A binder for this DUF6265 domain-containing protein from Pseudomonadota faced a mixed chemical surface: strands and loops in which aromatic and aliphatic side chains lay close to acidic ones. Covering nonpolar groups is generally favorable, but covering a carboxylate strips away its water, a cost that a polar partner must repay.

Target sequence: MRSLLFLLALLSAPCAAAQDISDLRWLSGCWRTEAPSDPESGATYTEVWIAPPAPMLLGFGFTVGEGEVQGWEQTRIEVNGRLEFVAMPLGGFPVRFQIVEAAERPENARHADNYVVFENPAHDFPQRISYMRDGNRLTAEISSIDRSDAYTFEYRRIRCPANLRP

Starting design, an 82-residue minibinder: MSAEDILIILLKIMFLPEEQQAGAFRRFFDRILKKFIDNPTPENREAVEYLLDTLKEILDRGGTEESKEAWRRMREDYRRAI

In silico complex, binder last:
């Protein structure tokens, strides 16, 4: 009687959602668009995520082309009740996106190692930001809330520059 | 949508496969233009103009001919909307 009820309670434990910052440490690293086959051509985009020993991820991204920084943004993931993705393009006003708990994986993320979604239905665009990681590949997607009008950006993991390593 | 948002999205579209870039610029422009057509405030008009000017600068640096042609069509669509 009591042993069976205890066993059933254990079997019905809810699946953990990505609600703890430690569940997102897979995002940390230096990520870059594919280098062009001609090293004298094209710009690159680099996105960096650092996971300090605190409940936060700190991030930034930048485009370099023709020896100049053509654009940049600051980001973070923090706890504000729930996990929030915060974006500040060119250091501007923060736009906040709430984590989607137990996000259903789309077909392109079905076999990915890791996946996370953040949403802000009140924002003009994007309203949805997702990351998926599969080994040394990171995919960022921005879209409307229903994933219509999506833009999907693919990066590979790179060794972080020496001036970013302690 | 701020000018800063627009710049960052335009720069990121340049990292899509080349055959996808013109369509991606077109879809993004159509979103910004539609917002102006539906609600023609000075802010919404400025967003369309900022997108067109900024995209021109980006494409002049190394855009495909397909993207440059898409830009000319976008500019014409904007001219018809005003």
């Amino acid at each position: 009687m009591r042993s069976l009820l205890f066993l059933l309670a254990l079997l019905s434990a809810p699946c953990a959602a990505a609600q703890d910052i430690s569940d997102l440490r897979w995002l940390s690293g230096c990520w870059r668009t594919e280098a062009p086959s001609d090293p004298e051509s094209g710009a690159t985009y680099t996105e960096v995520w650092i996971a300090p020993p605190a409940p936060m991820l700190l991030g930034f991204g930048f485009t370099v082309g023709e020896g100049e920084v053509q654009g940049w943004e600051q980001t973070r993931i923090e706890v504000n009740g729930r996990l929030e993705f915060v974006a500040m393009p060119l250091g501007g006003f923060p736009v906040r996106f709430q984590i989607v708990e137990a996000a259903e994986r789309p077909e392109n993320a079905r076999h990915a190692d890791n996946y996370v979604v953040f949403e802000n239905p009140a924002h003009d665009f994007p309203q949805r930001i997702s990351y998926m990681r599969d080994g040394n590949r990171l995919t960022a997607e921005i879209s409307s809330i229903d994933r219509s009008d999506a833009y999907t950006f693919e990066y590979r993991r790179i060794r972080c520059p020496a001036n970013l390593r302690p | 949508m701020s000018a800063e948002d627009i710049l960052i999205i335009l720069l990121k579209i340049m990292f899509l496969p080349e055959e996808q870039q013109a369509g991606a610029f077109r879809r993004f422009f159509d979103r910004i233009l539609k917002k102006f057509i539906d609600n023609p405030t000075p802010e919404n008009r400025e967003a369309v103009e900022y997108l067109l000017d900024t995209l021109k600068e980006i494409l002049d640096r190394g855009g495909t001919e397909e993207s440059k042609e898409a830009w000319r069509r976008m500019r014409e669509d904007y001219r018809r909307a005003i």

All structures and outcomes here were computed, and none was confirmed by experiment.

At the start, binder helix 1 lay across target residues including Y45, E73, P89 and F153, while helix 2 met the target's D124, F125, D149 and Y151. Each variant was made from the running best and compared with it.

## Variant 1: E4D+R27K

Predicted binding was weaker with E4D+R27K, and the starting design stayed. In helix 1, the shorter aspartate still touched target P89 and L90. In helix 2, R27 had formed a salt bridge with target D149, hydrogen-bonded to the A150 backbone and rested on Y151; lysine merely lay against D149. Arginine's broad guanidinium group may have mattered beyond its charge, though neither mutation was tested alone.

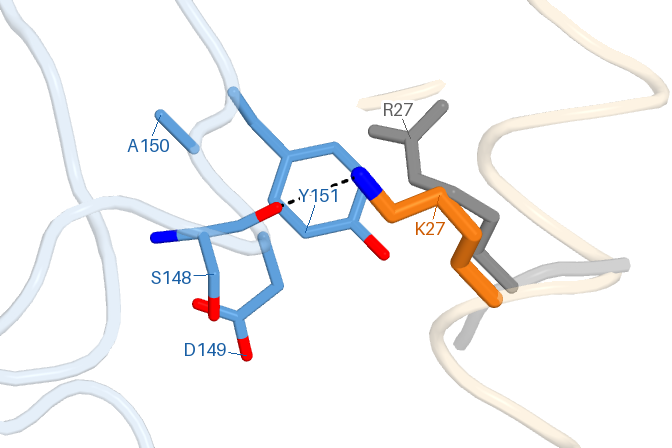
R27K near target D149, A150 and Y151, with the old side chain gray, the new one orange and target residues blue. These views use one predicted model apiece and draw its polar contacts as dashes; a bond that most other predictions lack is treated as absent in the text.

## Variant 2: I9L+K12R+A24D

I9L+K12R+A24D was predicted to bind far worse and was dropped. In helix 1, position 9 moved from target F125 and I142 to Y151. Position 12 still touched target Y45 and F153 but exchanged its salt bridge with E73 for a hydrogen bond to Y155. In helix 2, position 24 lost its backbone hydrogen bond to target Y151. Any of these could have contributed.

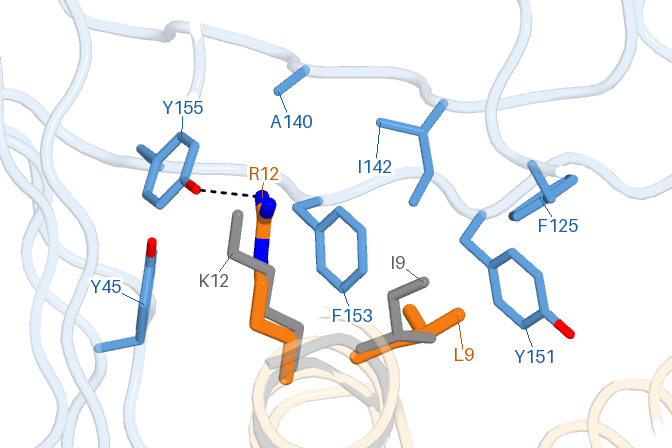
K12R and I9L with target Y45, F125, I142, Y151, F153 and Y155.

## Variant 3: E4I+R61H

The pair E4I+R61H badly underperformed in silico and was discarded. Isoleucine met target P89 and L90 as glutamate had, and position 61 in helix 3 only grazed the target before and after. Elsewhere, binder I8 left target W72 and binder R27 left target Y151. These modest changes did not clearly explain so large a decline.

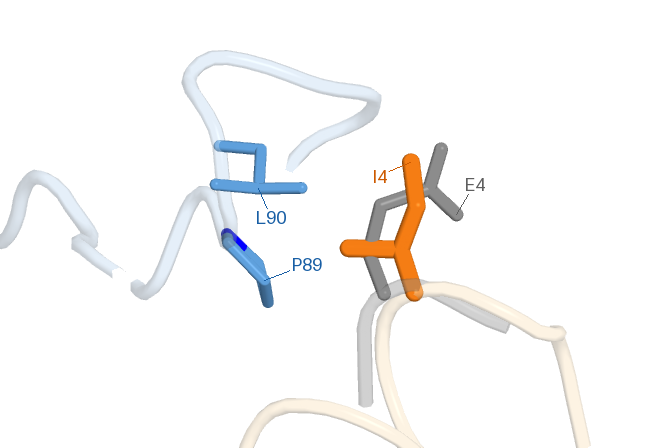
E4I beside target P89 and L90.

## Variant 4: I13V+F15W+A24Y

I13V+F15W+A24Y gave a much poorer predicted binder and was not kept. In helix 1, F15 had covered target T33, A43, T44, Y45 and T63; tryptophan lost T33. Positions 13 and 24 stayed on target Y151, but binder R27 lost both that ring and its hydrogen bond to target A150. Added bulk may have disturbed the fit, although no single cause was isolated.

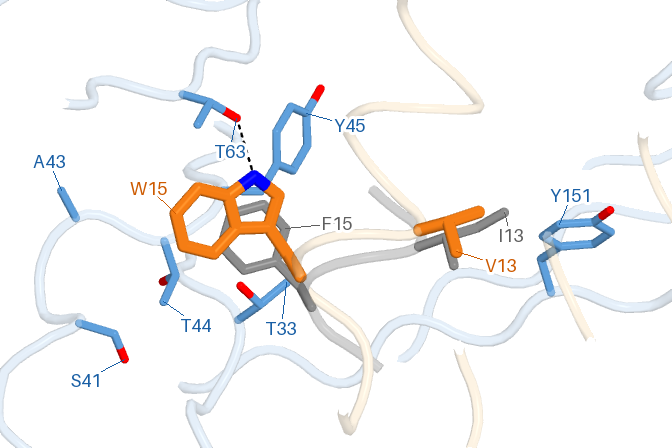
F15W and I13V with target T33, A43, T44, Y45, T63 and Y151.

## Variant 5: L7Y+Y78F

With L7Y+Y78F, predicted binding was stronger, and this became the running best. L7 in helix 1 had only brushed target Q70 and L90. Tyrosine lay against L90 and hydrogen-bonded to the Q70 backbone, a pairing suited to a nonpolar ring with a polar tip. Binder L11 shifted from target Q70 to G71, replacing binder I8 there, and binder R61 settled against Q70. Position 78 in helix 4 made no lasting target contact, so L7Y was the likelier, though unproven, contributor.

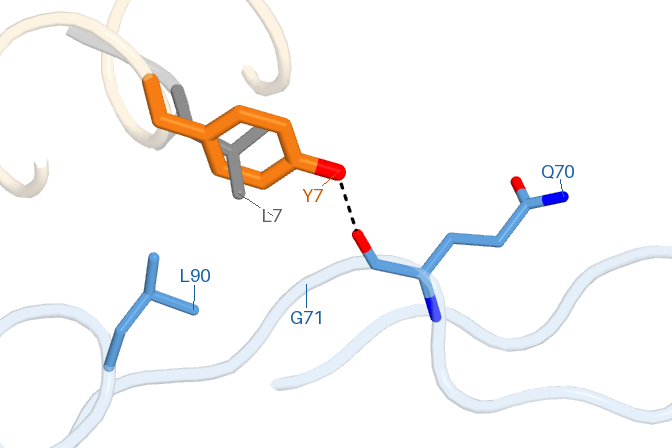
L7Y beside target Q70, G71 and L90.

## Variant 6: I9L+R31N

The I9L+R31N variant was expected to be a weaker binder and was set aside. Position 9 kept target F125 but traded I142 for Y151. R31 in helix 2 had touched target F125, hydrogen-bonded to S144 and paired with the charge of D149; the short, neutral asparagine only hydrogen-bonded to D149. Lost reach and charge, altered packing, or both could have been responsible.

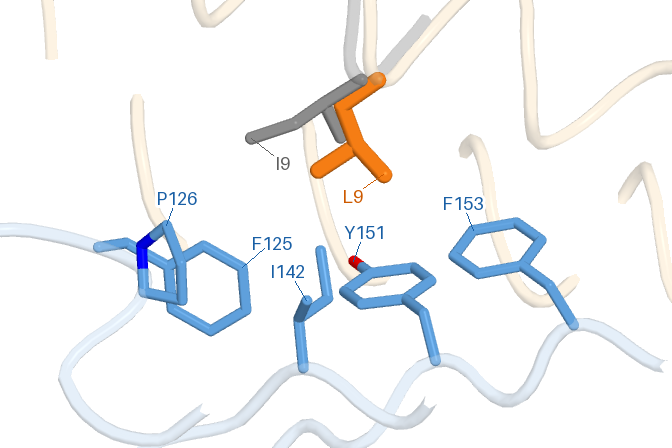
I9L among target F125, I142 and Y151.

## Variant 7: L16K

L16K alone made predicted binding far weaker and was rejected. L16, in the loop after helix 1, had rested on target F153. The variant could not be placed reliably on the target, so its contacts were unknown. A charged group was plausibly a poor substitute for nonpolar cover over that ring.

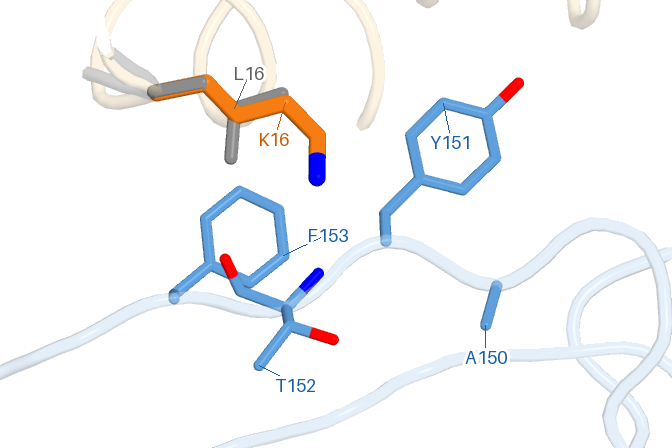
L16K laid onto the earlier design's pose, near target Y151, T152 and F153.

## Variant 8: L16S+R27N

L16S+R27N was predicted to bind much worse, leaving the running best unchanged. No dependable arrangement of the complex emerged. Serine presumably offered target F153 too little nonpolar surface, and asparagine could not reproduce binder R27's salt bridge with target D149, but their effects could not be separated.

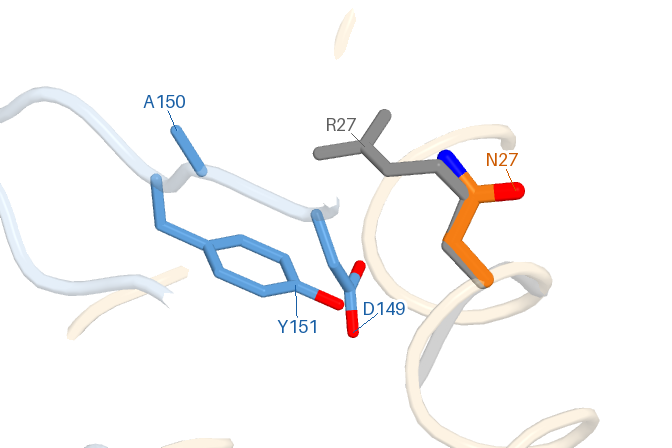
R27N laid onto the earlier design's pose, near target D149, A150 and Y151.

## Variant 9: L16M

L16M outperformed the running best in silico and was carried forward. Methionine touched target F153 just as leucine had, so no new partner explained the gain. Its flexible, unbranched chain and polarizable sulfur may have fitted the ring more closely. Together with the lysine and serine variants, this suggested a preference for nonpolar side chains here.

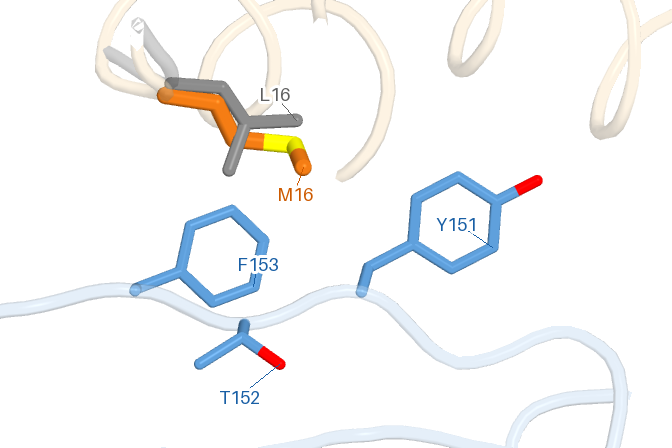
L16M beside target Y151, T152 and F153.

## Variant 10: E69A

Predicted binding was about the same with E69A, which was not retained. This helix 4 position had no persistent target contact as either residue, consistent with its charge contributing little to the interface.

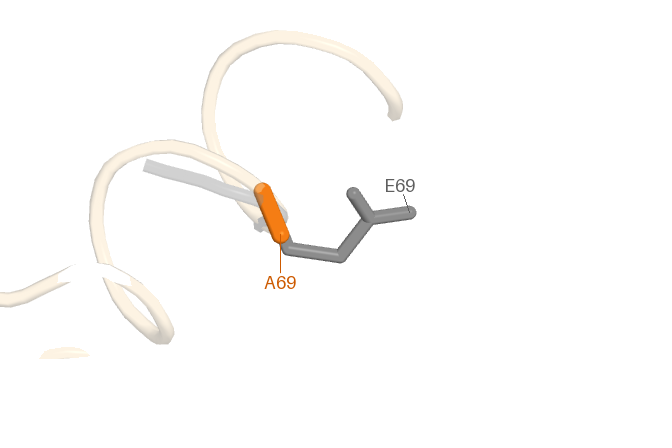
E69A, with no target residue close enough to be drawn.

## Variant 11: F25H+L33N

F25H+L33N was predicted to bind about as well as the running best, which stayed. Both helix 2 positions became more polar, and neither engaged the target steadily before or after. Binder I8 lost contact with target W72 at no evident cost.

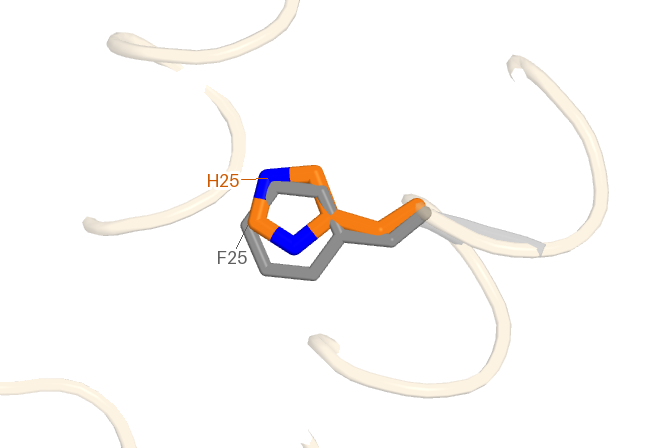
F25H, with no target residue near enough to show.

## Variant 12: E4K+F15R

E4K+F15R produced a poorer predicted binder and was dropped. Position 4 lost target P89 but kept L90 and hydrogen-bonded to its backbone. Position 15 gave up target A43, T44 and T63 while reaching F153 and hydrogen-bonding to Y155. Among other shifts, binder I8, I9 and L11 lost target W72, I142 and T63, respectively. The new hydrogen bonds apparently did not offset the disturbed packing along helix 1.

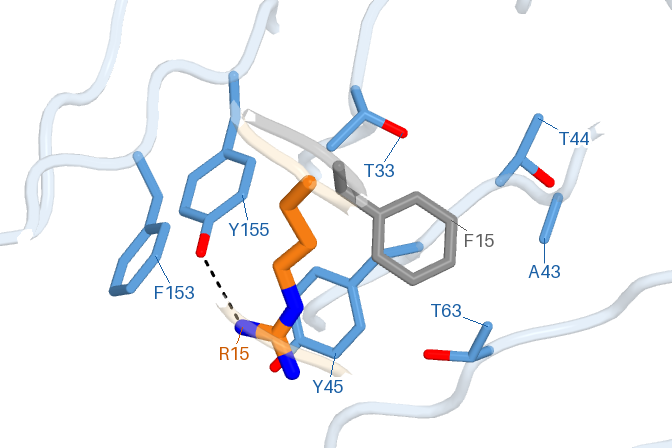
F15R with target T33, Y45, F153 and Y155.

## Variant 13: L33N

On its own, L33N left predicted binding essentially unchanged and was not adopted. Neither side chain held a target contact. This suggested that the neutral result of F25H+L33N had not concealed large opposing effects.

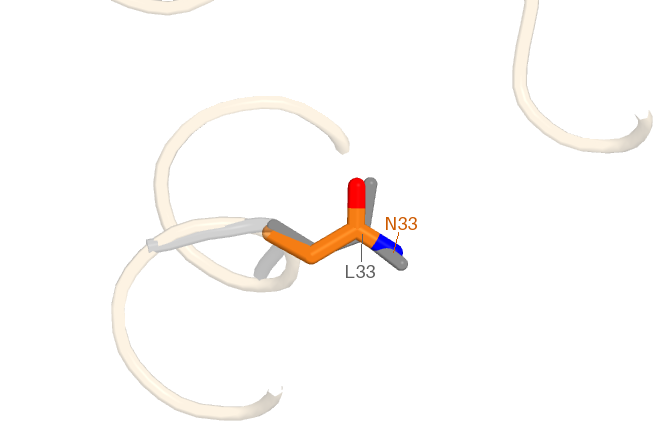
L33N, with no target residue within drawing distance.

## Variant 14: L11I+K12R+I13T

The L11I+K12R+I13T variant was expected to be a far weaker binder and was discarded. Position 11 loosened from target T63 and G71, position 13 loosened from Y151, and binder I9 lost target I142. Yet R12 kept lysine's contacts, adding a salt bridge with target E47 and a hydrogen bond to Y155. Extra polar contacts may have been outweighed by poorer packing, or by threonine's low tendency to form helices.

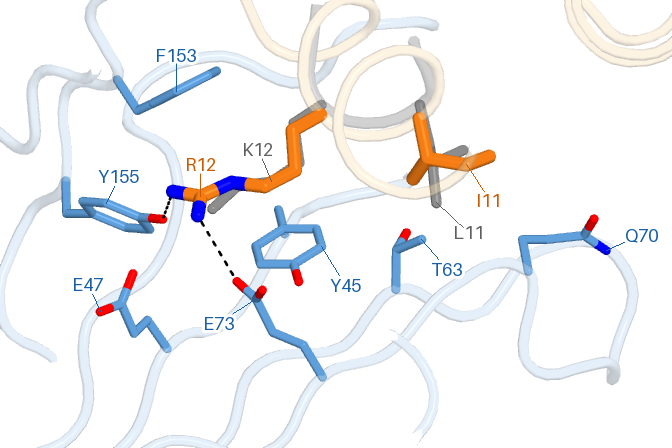
K12R and L11I with target Y45, E47, T63, E73, F153 and Y155.

## Variant 15: F15H

F15H roughly matched the running best in silico and did not replace it. Histidine retained target T33, A43, T44 and Y45, losing T63. Binder L11 also lost packing, while Y7 and I8 gained some. A compact aromatic ring thus seemed sufficient, in keeping with the poorer predictions for variants containing the larger tryptophan or arginine here.

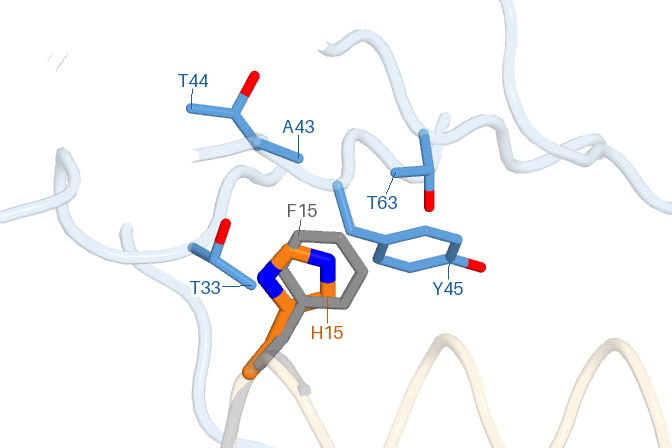
F15H beside target T33, A43, T44, Y45 and T63.

## Variant 16: D5W+L51A+E76A

D5W+L51A+E76A was predicted to bind better and became the running best. D5 in helix 1 had scarcely reached target P89 and H123. Tryptophan spread across A87, P89, V95, F97, H123 and P126, a largely nonpolar target patch better suited to an indole than a carboxylate. Binder M1 gained a backbone hydrogen bond to target D124 and binder F28 reached target F125, while binder A24 and R31 lost hydrogen bonds. Positions 51 and 76, in helices 3 and 4, lay outside the interface, making D5W the probable cause, although it was not isolated.

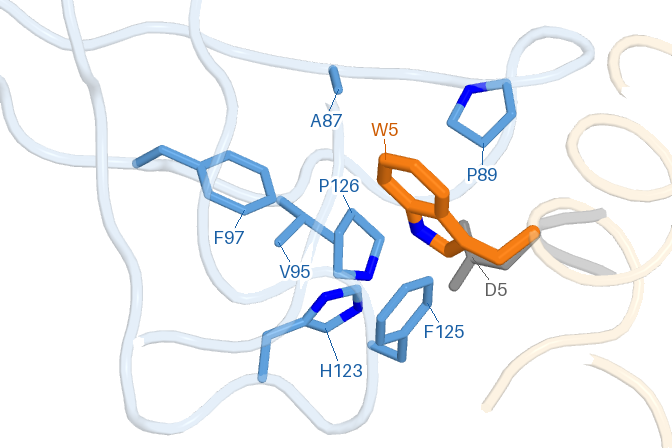
D5W with target A87, P89, V95, F97, H123 and P126.

## Variant 17: K12S

Predicted binding became far weaker with K12S, which was rejected. Lysine had laid its chain against target Y45 and F153 and paired its charge with E73. The variant's placement was too uncertain to assign contacts, but serine lacked both the length and the charge that this site appeared to favor.

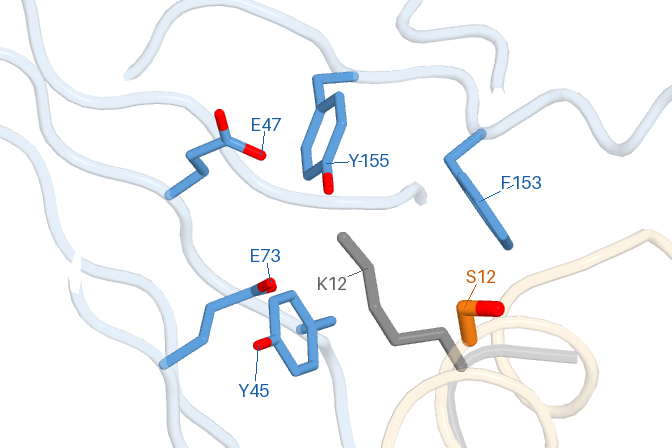
K12S laid onto the earlier design's pose, near target Y45, E73 and F153.

## Variant 18: I8F

I8F gave a comparable predicted binder and was not kept. This helix 1 position retained target P89 while exchanging W72 for Y45 and E73, and binder K12 gained a hydrogen bond to target Y155. The site seemed to accommodate either nonpolar shape.

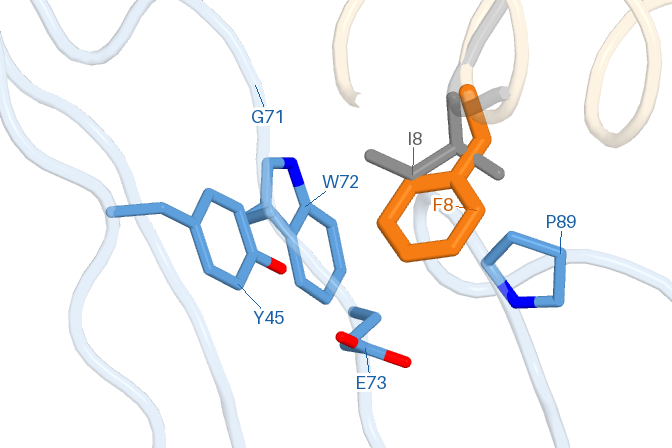
I8F among target Y45, W72, E73 and P89.

## The resulting design

The overall best was variant 16, carrying D5W+L7Y+L16M+L51A+E76A+Y78F. It was expected to be a far stronger binder than the start, and its interface was modelled with confidence.

Final sequence: MSAEWIYIILLKIMFMPEEQQAGAFRRFFDRILKKFIDNPTPENREAVEYALDTLKEILDRGGTEESKEAWRRMRADFRRAI

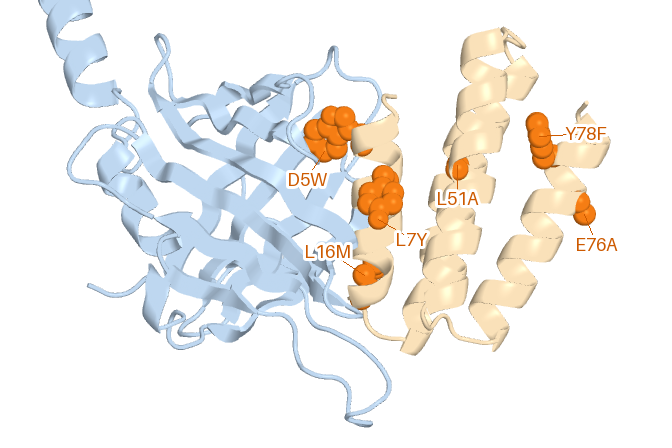
The whole final complex, with the target pale blue, the binder pale orange and side chains that differ from the start as orange spheres.

## What the predictions favored

The predictions favored broad nonpolar coverage from binder helix 1 and the following loop: tryptophan at 5 on the patch around target V95 and F97, tyrosine at 7 by target Q70 and L90, and methionine at 16 on target F153. Position 8 accepted isoleucine or phenylalanine, and position 15 phenylalanine or histidine. Binder I9, L11 and I13 appeared best retained, though that evidence, like the evidence for positions 5 and 7, came from combined mutations.

The target's acids were best met by long, basic side chains: binder K12 at target E73, and binder R27 and R31 at target D149, each also lying against an aromatic ring. The clearest changes to avoid were serine at 12 and lysine at 16. Even the charge-preserving K12R and R27K appeared only in poorer predicted binders. Overall, the predictions favored covering more nonpolar surface while keeping these salt bridges, and did not reward extra polar contacts bought at the expense of packing.